Client: My target is a phage protein from Ralstonia: MNVTITSNEAQAEPATTVPTGNLNDGMTVTDAKGRSITLKRPTLLAQFCLVEAAGESASNAVYMNMVRPILFVTAINGESVLQPTTKLQVDSLIQRLGEEGYEAIATALLVEMGATTQEEEIASLKK

My starting design is an 83-residue minibinder: SEEELIKEAFRGLIEESMEEVRKLAEEVADDEELTAEGEKALEKIEEMKEKKDDPEELLEALIAAGLLFWFFRRAVRRRRRRR

In silico complex, binder last:
């Protein structure tokens, strides 16, 4: 009998006001064009794949600063965004996202950084 | 170790990215609100670079620097269009 197992998961402690979705499980934001952009915490593999796709441009700090934010993007309007494997694919994704997509990514990252910073400050004080 | 090399590489990239942000910030230094927000963001990214010891968290700081760079580059572009 598994009666005892079910009682505790129903008591989700706090319904925190942390925004719906999170970067670990997938967060969806709406950009200024009305597109639904799905974001997820990037992996180290995704970063290494981006460097490889950028090729010679990977040594260009300006270019890399401009393109790294795409590492968060997993879908646009519900359609999966494949990991770019060539510079043309990277550049096309940047152009597709545009200013509106980048603002949506920034919004999601600000939320995640705010939540993370707050928890780290609390953990630091407990020590 | 391989993890330590990755972390050192990310810290160097974060420093490099922040330097590029500072160069752009000089071009729009007369925008006091943007400059103040940019300085706070840079301070946060510097804190993440120094405090985080997980390669994935350092990667997030690096991406945040890239986003900040993008915002300042946009501000510079908008200023140039108004000339």
């Amino acid at each position: 009998m598994n009666v005892t197992i079910t009682s505790n998961e129903a008591q989700a402690e706090p319904a925190t006001t942390v925004p719906t979705g999170n970067l670990n499980d997938g967060m969806t934001v709406t950009d200024a064009k009305g597109r639904s952009i799905t974001l997820k915490r990037p992996t180290l593999l995704a970063q290494f794949c981006l460097v490889e796709a950028a090729g010679e441009s990977a040594s260009n700090a300006v270019y890399m600063n401009m393109v790294r934010p795409i590492l968060f993007v997993t879908a646009i309007n519900g359609e999966s965004v494949l990991q770019p494997t060539t510079k043309l694919q990277v550049d096309s994704l940047i152009q597709r996202l545009g200013e509106e997509g980048y603002e949506a990514i920034a919004t999601a990252l600000l939320v995640e950084m705010g939540a993370t910073t707050q928890e780290e400050e609390i953990a630091s004080l407990k020590k | 170790s391989e993890e330590e090399l990755i972390k050192e590489a990310f810290r160097g990239l974060i420093e490099e990215s922040m330097e590029e942000v500072r160069k752009l910030a000089e071009e729009v230094a007369d925008d006091e609100e943007l400059t103040a927000e940019g300085e706070k963001a840079l301070e946060k990214i510097e804190e993440m670079k120094e405090k985080k010891d997980d390669p994935e968290e350092l990667l997030e700081a690096l991406i945040a620097a890239g986003l900040l760079f993008w915002f300042f580059r946009r501000a510079v572009r908008r200023r140039r269009r108004r000339r």

Where do the two meet?

Consultant: On a mostly helical surface of the target. The binder's first helix lies against target L44, Q47, A61 and N65. Its third helix runs from target R41, across a largely nonpolar patch around P69, F72 and A106, to the acidic E99 and E103. Every structure and binding effect I describe is computed, with no laboratory measurement behind it. Each variant is compared with the baseline, meaning the best design so far.

Client: Is the E60D variant better, worse or the same as the baseline for binding?

Consultant: About the same, by prediction. In the third helix, the shorter aspartate keeps the salt bridge to target R41 but no longer packs against it. The binder shifts, trading some nonpolar contacts for others. Either acid appears to serve, and the baseline stays.

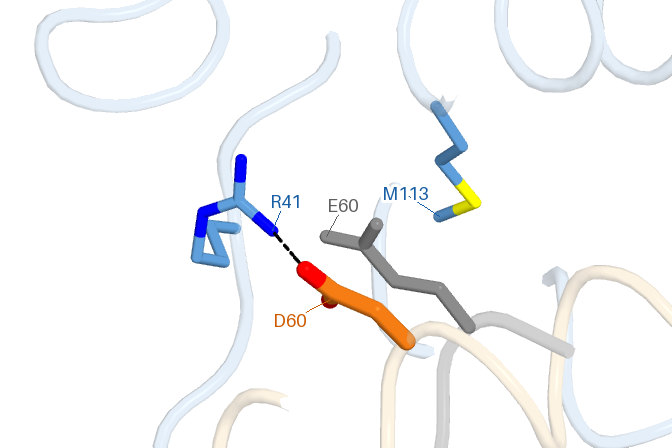
E60D beside target R41 and M113, with the old side chain gray, the new one orange and target residues blue. Here and below, any dashes link polar atoms that lie close in one sampled model; the text goes by what most predictions agree on, which may be fewer bonds.

Client: How would you describe the impact of I63N?

Consultant: Negative, the predictions say. I63, in the third helix, nestles among target P42, R68, P69, L71 and F72, whereas asparagine touches only F72. A polar amide is probably a poor fit for such greasy surroundings.

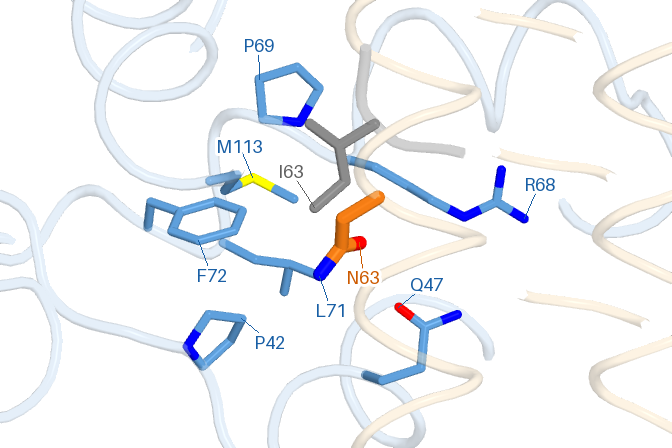
I63N among target residues including P42, R68, P69, L71 and F72.

Client: Is F10L/S17T/L59A/R74K likely to be harmful?

Consultant: Yes, it is predicted to be very harmful. In the baseline, F10 and L59 both cover target L44 and Q47, S17 hydrogen-bonds to target N65, and R74 pairs with target E99 and E103. The variant has no reliably placed complex, so I can't describe new contacts. Shrinking two neighboring hydrophobic side chains is a plausible cause, but no single swap can be blamed.

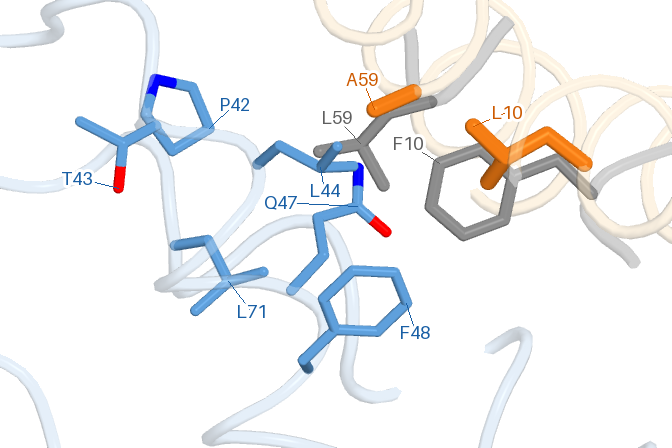
L59A and F10L near target P42, L44, Q47 and F48.

Client: Predict the outcome of F69L on complex formation.

Consultant: It is predicted to be essentially unaffected. The third-helix phenylalanine rests on target V62, N65 and M66, while leucine reaches only N65. Losing that coverage costs little, which suggests the ring is dispensable. The baseline keeps F69.

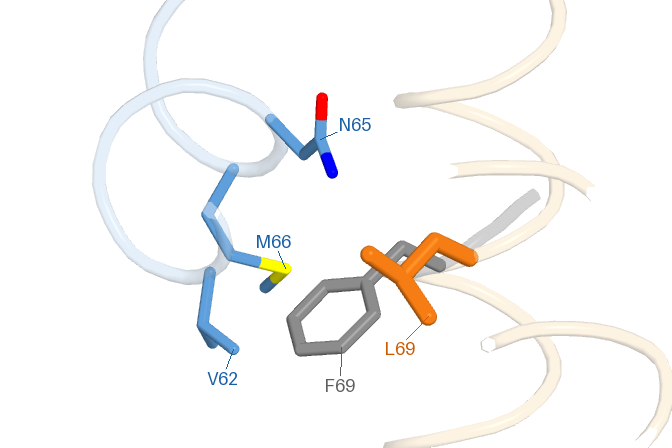
F69L beside target V62, N65 and M66.

Client: Should I expect E56I/E60Q to leave binding intact, or change it?

Consultant: Expect it to stay intact. In the third helix, I56 adds target R41 and T43 to the L44 contact that glutamate makes. Q60 still lies against R41, with a hydrogen bond replacing the salt bridge. The swaps may offset each other or both matter little; neither is kept.

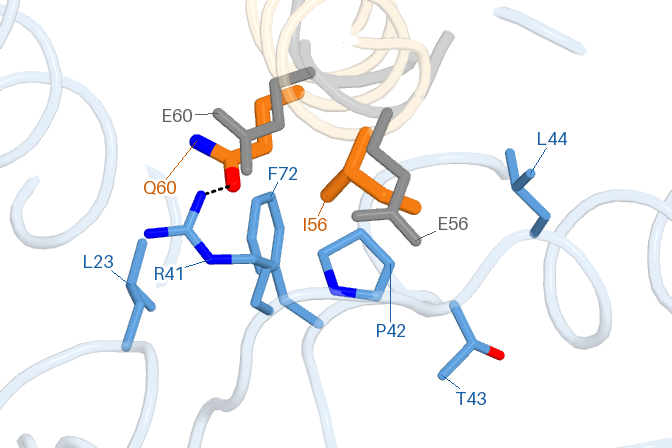
E60Q and E56I near target R41, T43 and L44.

Client: Is R78Y better, worse or the same?

Consultant: The same, as modelled. R78, toward the end of the third helix, forms a salt bridge with target E99, and tyrosine finds no lasting contact. That bridge seems expendable here, perhaps because binder R74 also pairs with E99. The baseline keeps the arginine.

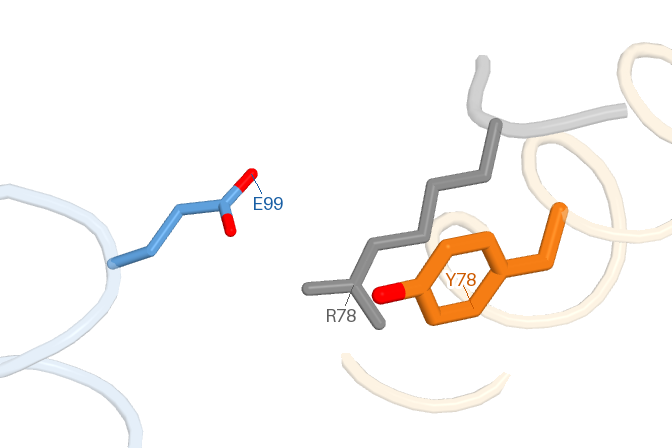
R78Y with target E99.

Client: What is the impact of I6F/E16Y/F69L/R78V?

Consultant: Negative, by prediction. In the first helix, F6 reaches target F48 where isoleucine has no steady partner, but Y16 only grazes the A61 that glutamate rests on. L69 and V78 both lose hold of the target. Swaps at 69 and 78 are tolerated singly, so the cost may come from the first helix or from small losses adding up.

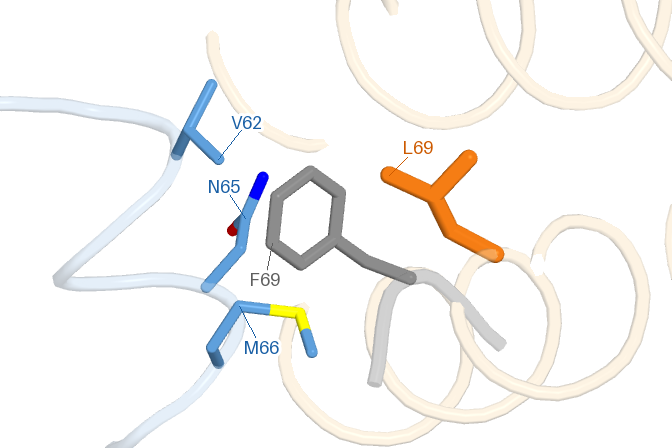
The F69L swap of this variant, with target V62, N65 and M66.

Client: Is I63V likely to be harmful?

Consultant: No, it is predicted to be beneficial, and it becomes the baseline. Valine touches less than isoleucine, keeping just target P69 and F72. But the binder shifts, bringing its E60 against target M113, and K44 of its second helix against target G114 and A115. I infer that a smaller side chain lets it settle better, provided that side chain stays nonpolar, as asparagine does not.

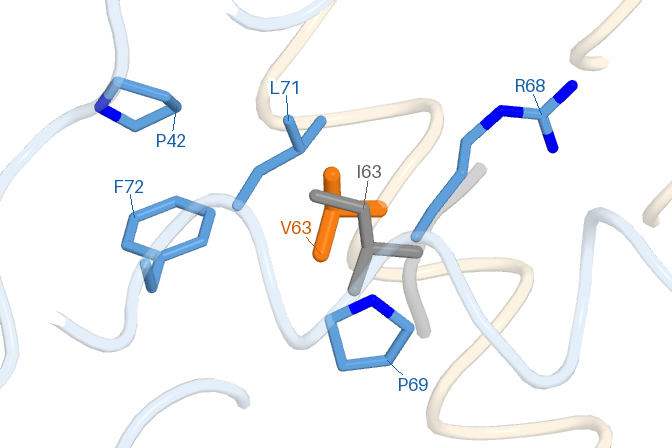
I63V among target P42, R68, P69, L71 and F72.

Client: What do you predict for complex formation with V63N/F71R?

Consultant: It is predicted to be strongly disfavored. N63 again touches only target F72. Farther along the third helix, F71 covers target A106 and L110; arginine instead makes salt bridges to E103 and E121 and a hydrogen bond to T107. Those polar links apparently can't repay the lost hydrophobic packing. Asparagine already hurts alone, so R71's share is uncertain.

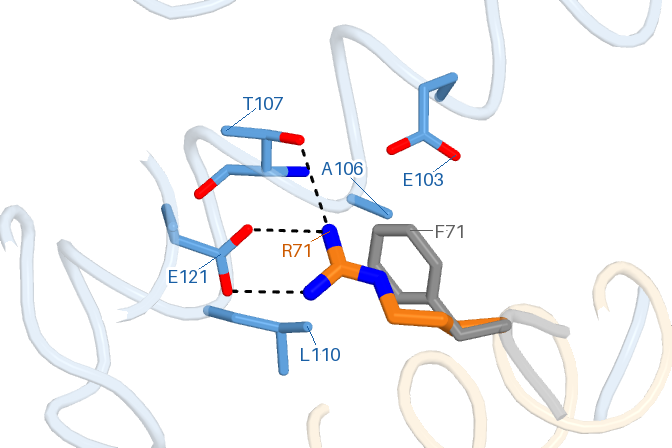
F71R with target E103, A106, T107, L110 and E121.

Client: Should I expect V21I/E60D to leave binding intact, or change it?

Consultant: Expect a change for the better, and both swaps join the baseline. Position 21, in the first helix, has no steady target contact either way. D60 keeps the R41 salt bridge and the M113 contact. Nearby, binder V63 gains target M113, L67 gains Y102, and L68 gains L110, though some contacts elsewhere go. E60D alone is neutral on the starting design, so the gain could reflect I21, the changed context or the pairing.

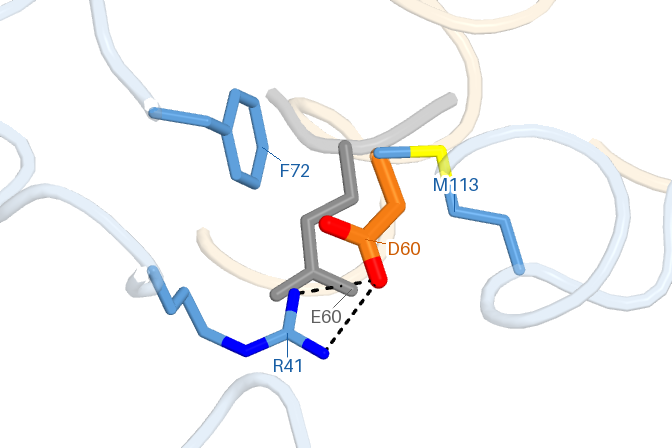
E60D with target R41, F72 and M113.

Client: Is E20L better, worse or the same as that baseline?

Consultant: Better, by prediction, so it carries forward. The first-helix glutamate lies against target V62, and leucine covers both V62 and A61. Those side chains are nonpolar, so a hydrocarbon likely suits them better than a charge that prefers water.

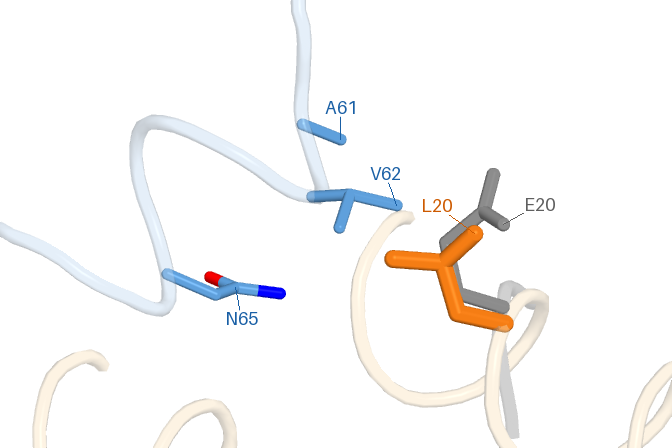
E20L beside target A61, V62 and N65.

Client: How would you describe the impact of F10A?

Consultant: The computed impact is negative. The phenylalanine lies on target L44 and Q47, which alanine cannot reach. Binder L20 and P55 also lose their contacts, while the second helix picks up others around target E121 to L125. The ring seems to anchor the first helix.

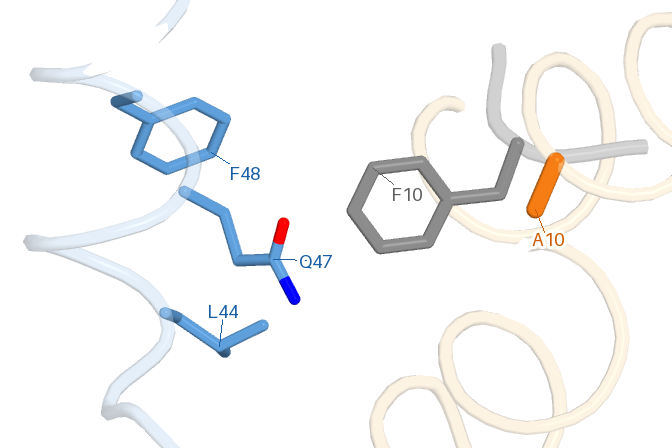
F10A with target L44, Q47 and F48.

Client: Is S17H/L68M likely to be harmful?

Consultant: Yes, severely so in the predictions. Locally, little looks amiss: H17 keeps the hydrogen bond to target N65 and leans on it too, and M68, like leucine, touches target L110. However, binder F10 loses target Q47, and L20 loses A61 and V62. The bulkier histidine may pry the first helix away, but the swaps aren't separated.

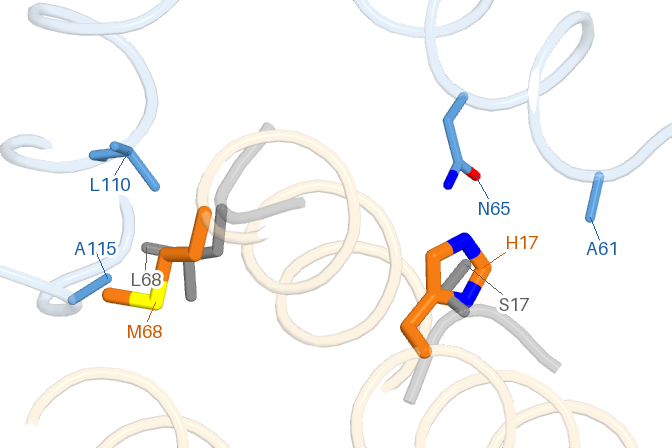
S17H and L68M with target A61, N65, L110 and A115.

Client: Predict the outcome of E37K on complex formation.

Consultant: It is predicted to be strongly disfavored. In this baseline, E37 of the second helix forms a salt bridge with K127, the target's terminal residue. Lysine merely brushes target S124, and binder L67 and L68 lose target Y102 and L110 respectively. Reversing the charge probably turns attraction into repulsion and disturbs the packing nearby.

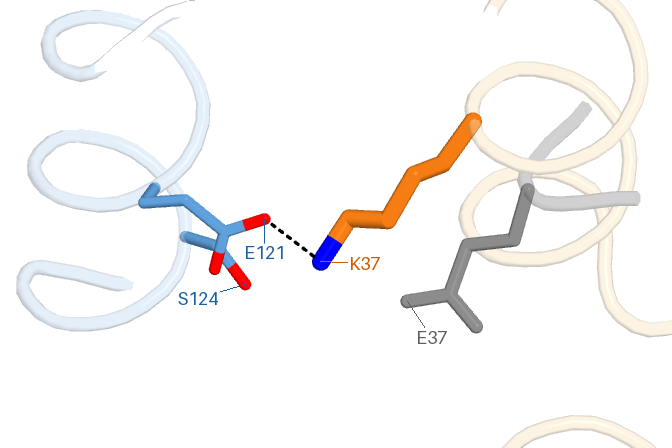
E37K near target E121 and S124, with the old binder laid onto the new pose.

Client: Should I expect E8A/S17T/D54T/L62M to leave binding intact, or change it?

Consultant: Expect it to improve, and all four swaps enter the baseline. T17 keeps the hydrogen bond to target N65 and adds packing there. In the third helix, M62 keeps leucine's contact with target R68 and also reaches Q47. Binder R74 and R78 gain hydrogen bonds to the backbone of target K126. Positions 8, in the first helix, and 54, in a loop, have no steady contact before or after. A snugger fit at 17 and 62 is plausible, but the credit belongs to the set.

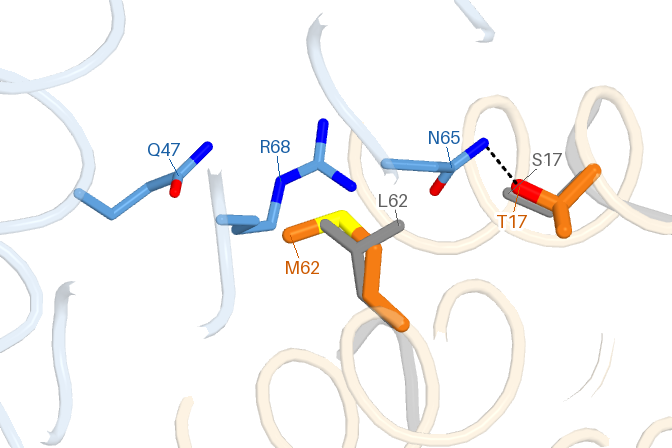
L62M and S17T with target Q47, N65 and R68.

Client: Is E37Y/L59A/D60N/R78K better, worse or the same?

Consultant: Worse, as modelled. Y37 gives up the salt bridge to target K127, and A59 loses Q47, only skimming L44. N60 keeps target M113 but trades the R41 salt bridge for a hydrogen bond. K78 loses arginine's links to target E99 and the backbone of K126 and K127. Each swap gives something up, so I can't single one out.

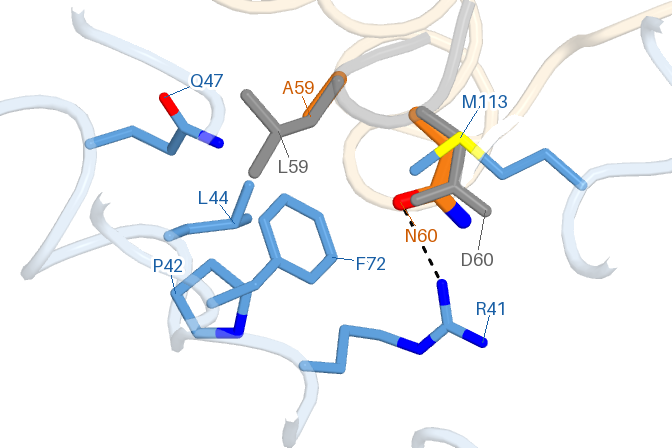
D60N and L59A near target R41, L44, Q47 and M113.

Client: What is the impact of M62L/W70R/F71V/R74K?

Consultant: Strongly negative, by prediction. All sit in the third helix. L62 loses target Q47. W70 spreads over target E99, Y102 and E103, whereas arginine touches M66 and Y102 and pairs with E99. V71 abandons the ring's contacts with target E103, A106, L110 and L125. K74 keeps the E99 bridge but loses E103 and the K126 backbone. The binder shifts, and its L20 comes off the target. Removing both aromatics is a likely cause, though that isn't isolated.

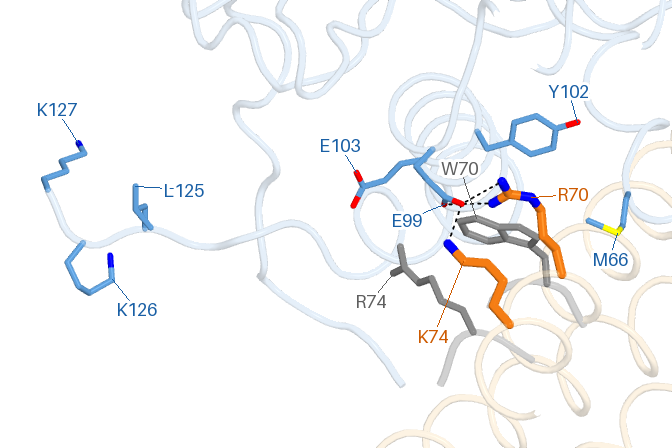
W70R and R74K near target M66, E99, Y102, E103 and K126.

Client: Which design comes out best overall?

Consultant: The one carrying E8A/S17T/E20L/V21I/D54T/E60D/L62M/I63V. It is predicted to bind far better than the start, with a confidently modelled interface. Its sequence is: SEEELIKAAFRGLIEETMELIRKLAEEVADDEELTAEGEKALEKIEEMKEKKDTPEELLDAMVAAGLLFWFFRRAVRRRRRRR

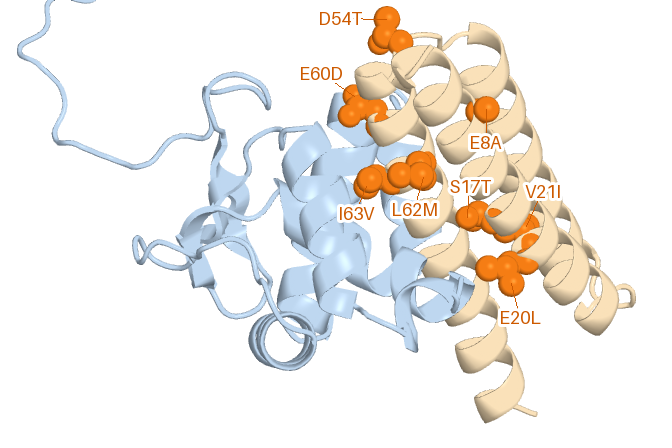
The whole final complex, with the target pale blue, the binder pale orange and side chains that differ from the start as orange spheres.

Client: So what does this target want from a binder?

Consultant: The predictions favor nonpolar packing from two helices, with complementary charges around it. Single swaps make the clearest case for a large hydrophobic residue at binder 10 against target L44 and Q47, leucine at 20 over target A61 and V62, compact valine at 63 by target P69 and F72, and an acid at 37 facing target K127.

With less certainty, they favor keeping binder L59, M62, L67, W70 and F71 along the third helix, a small hydrogen-bonding residue at 17 for target N65, and arginine at 74 for target E99 and E103. Binder 60, facing target R41, accepts either acid, while 69 and 78 tolerate change, at least in the starting design.

They weigh against asparagine at 63, alanine at 10 and a positive charge at 37, and, more tentatively, against trimming L59 or trading the aromatics at 70 and 71 for charged or small side chains. Here, added contacts or new salt bridges do not by themselves mean better predicted binding.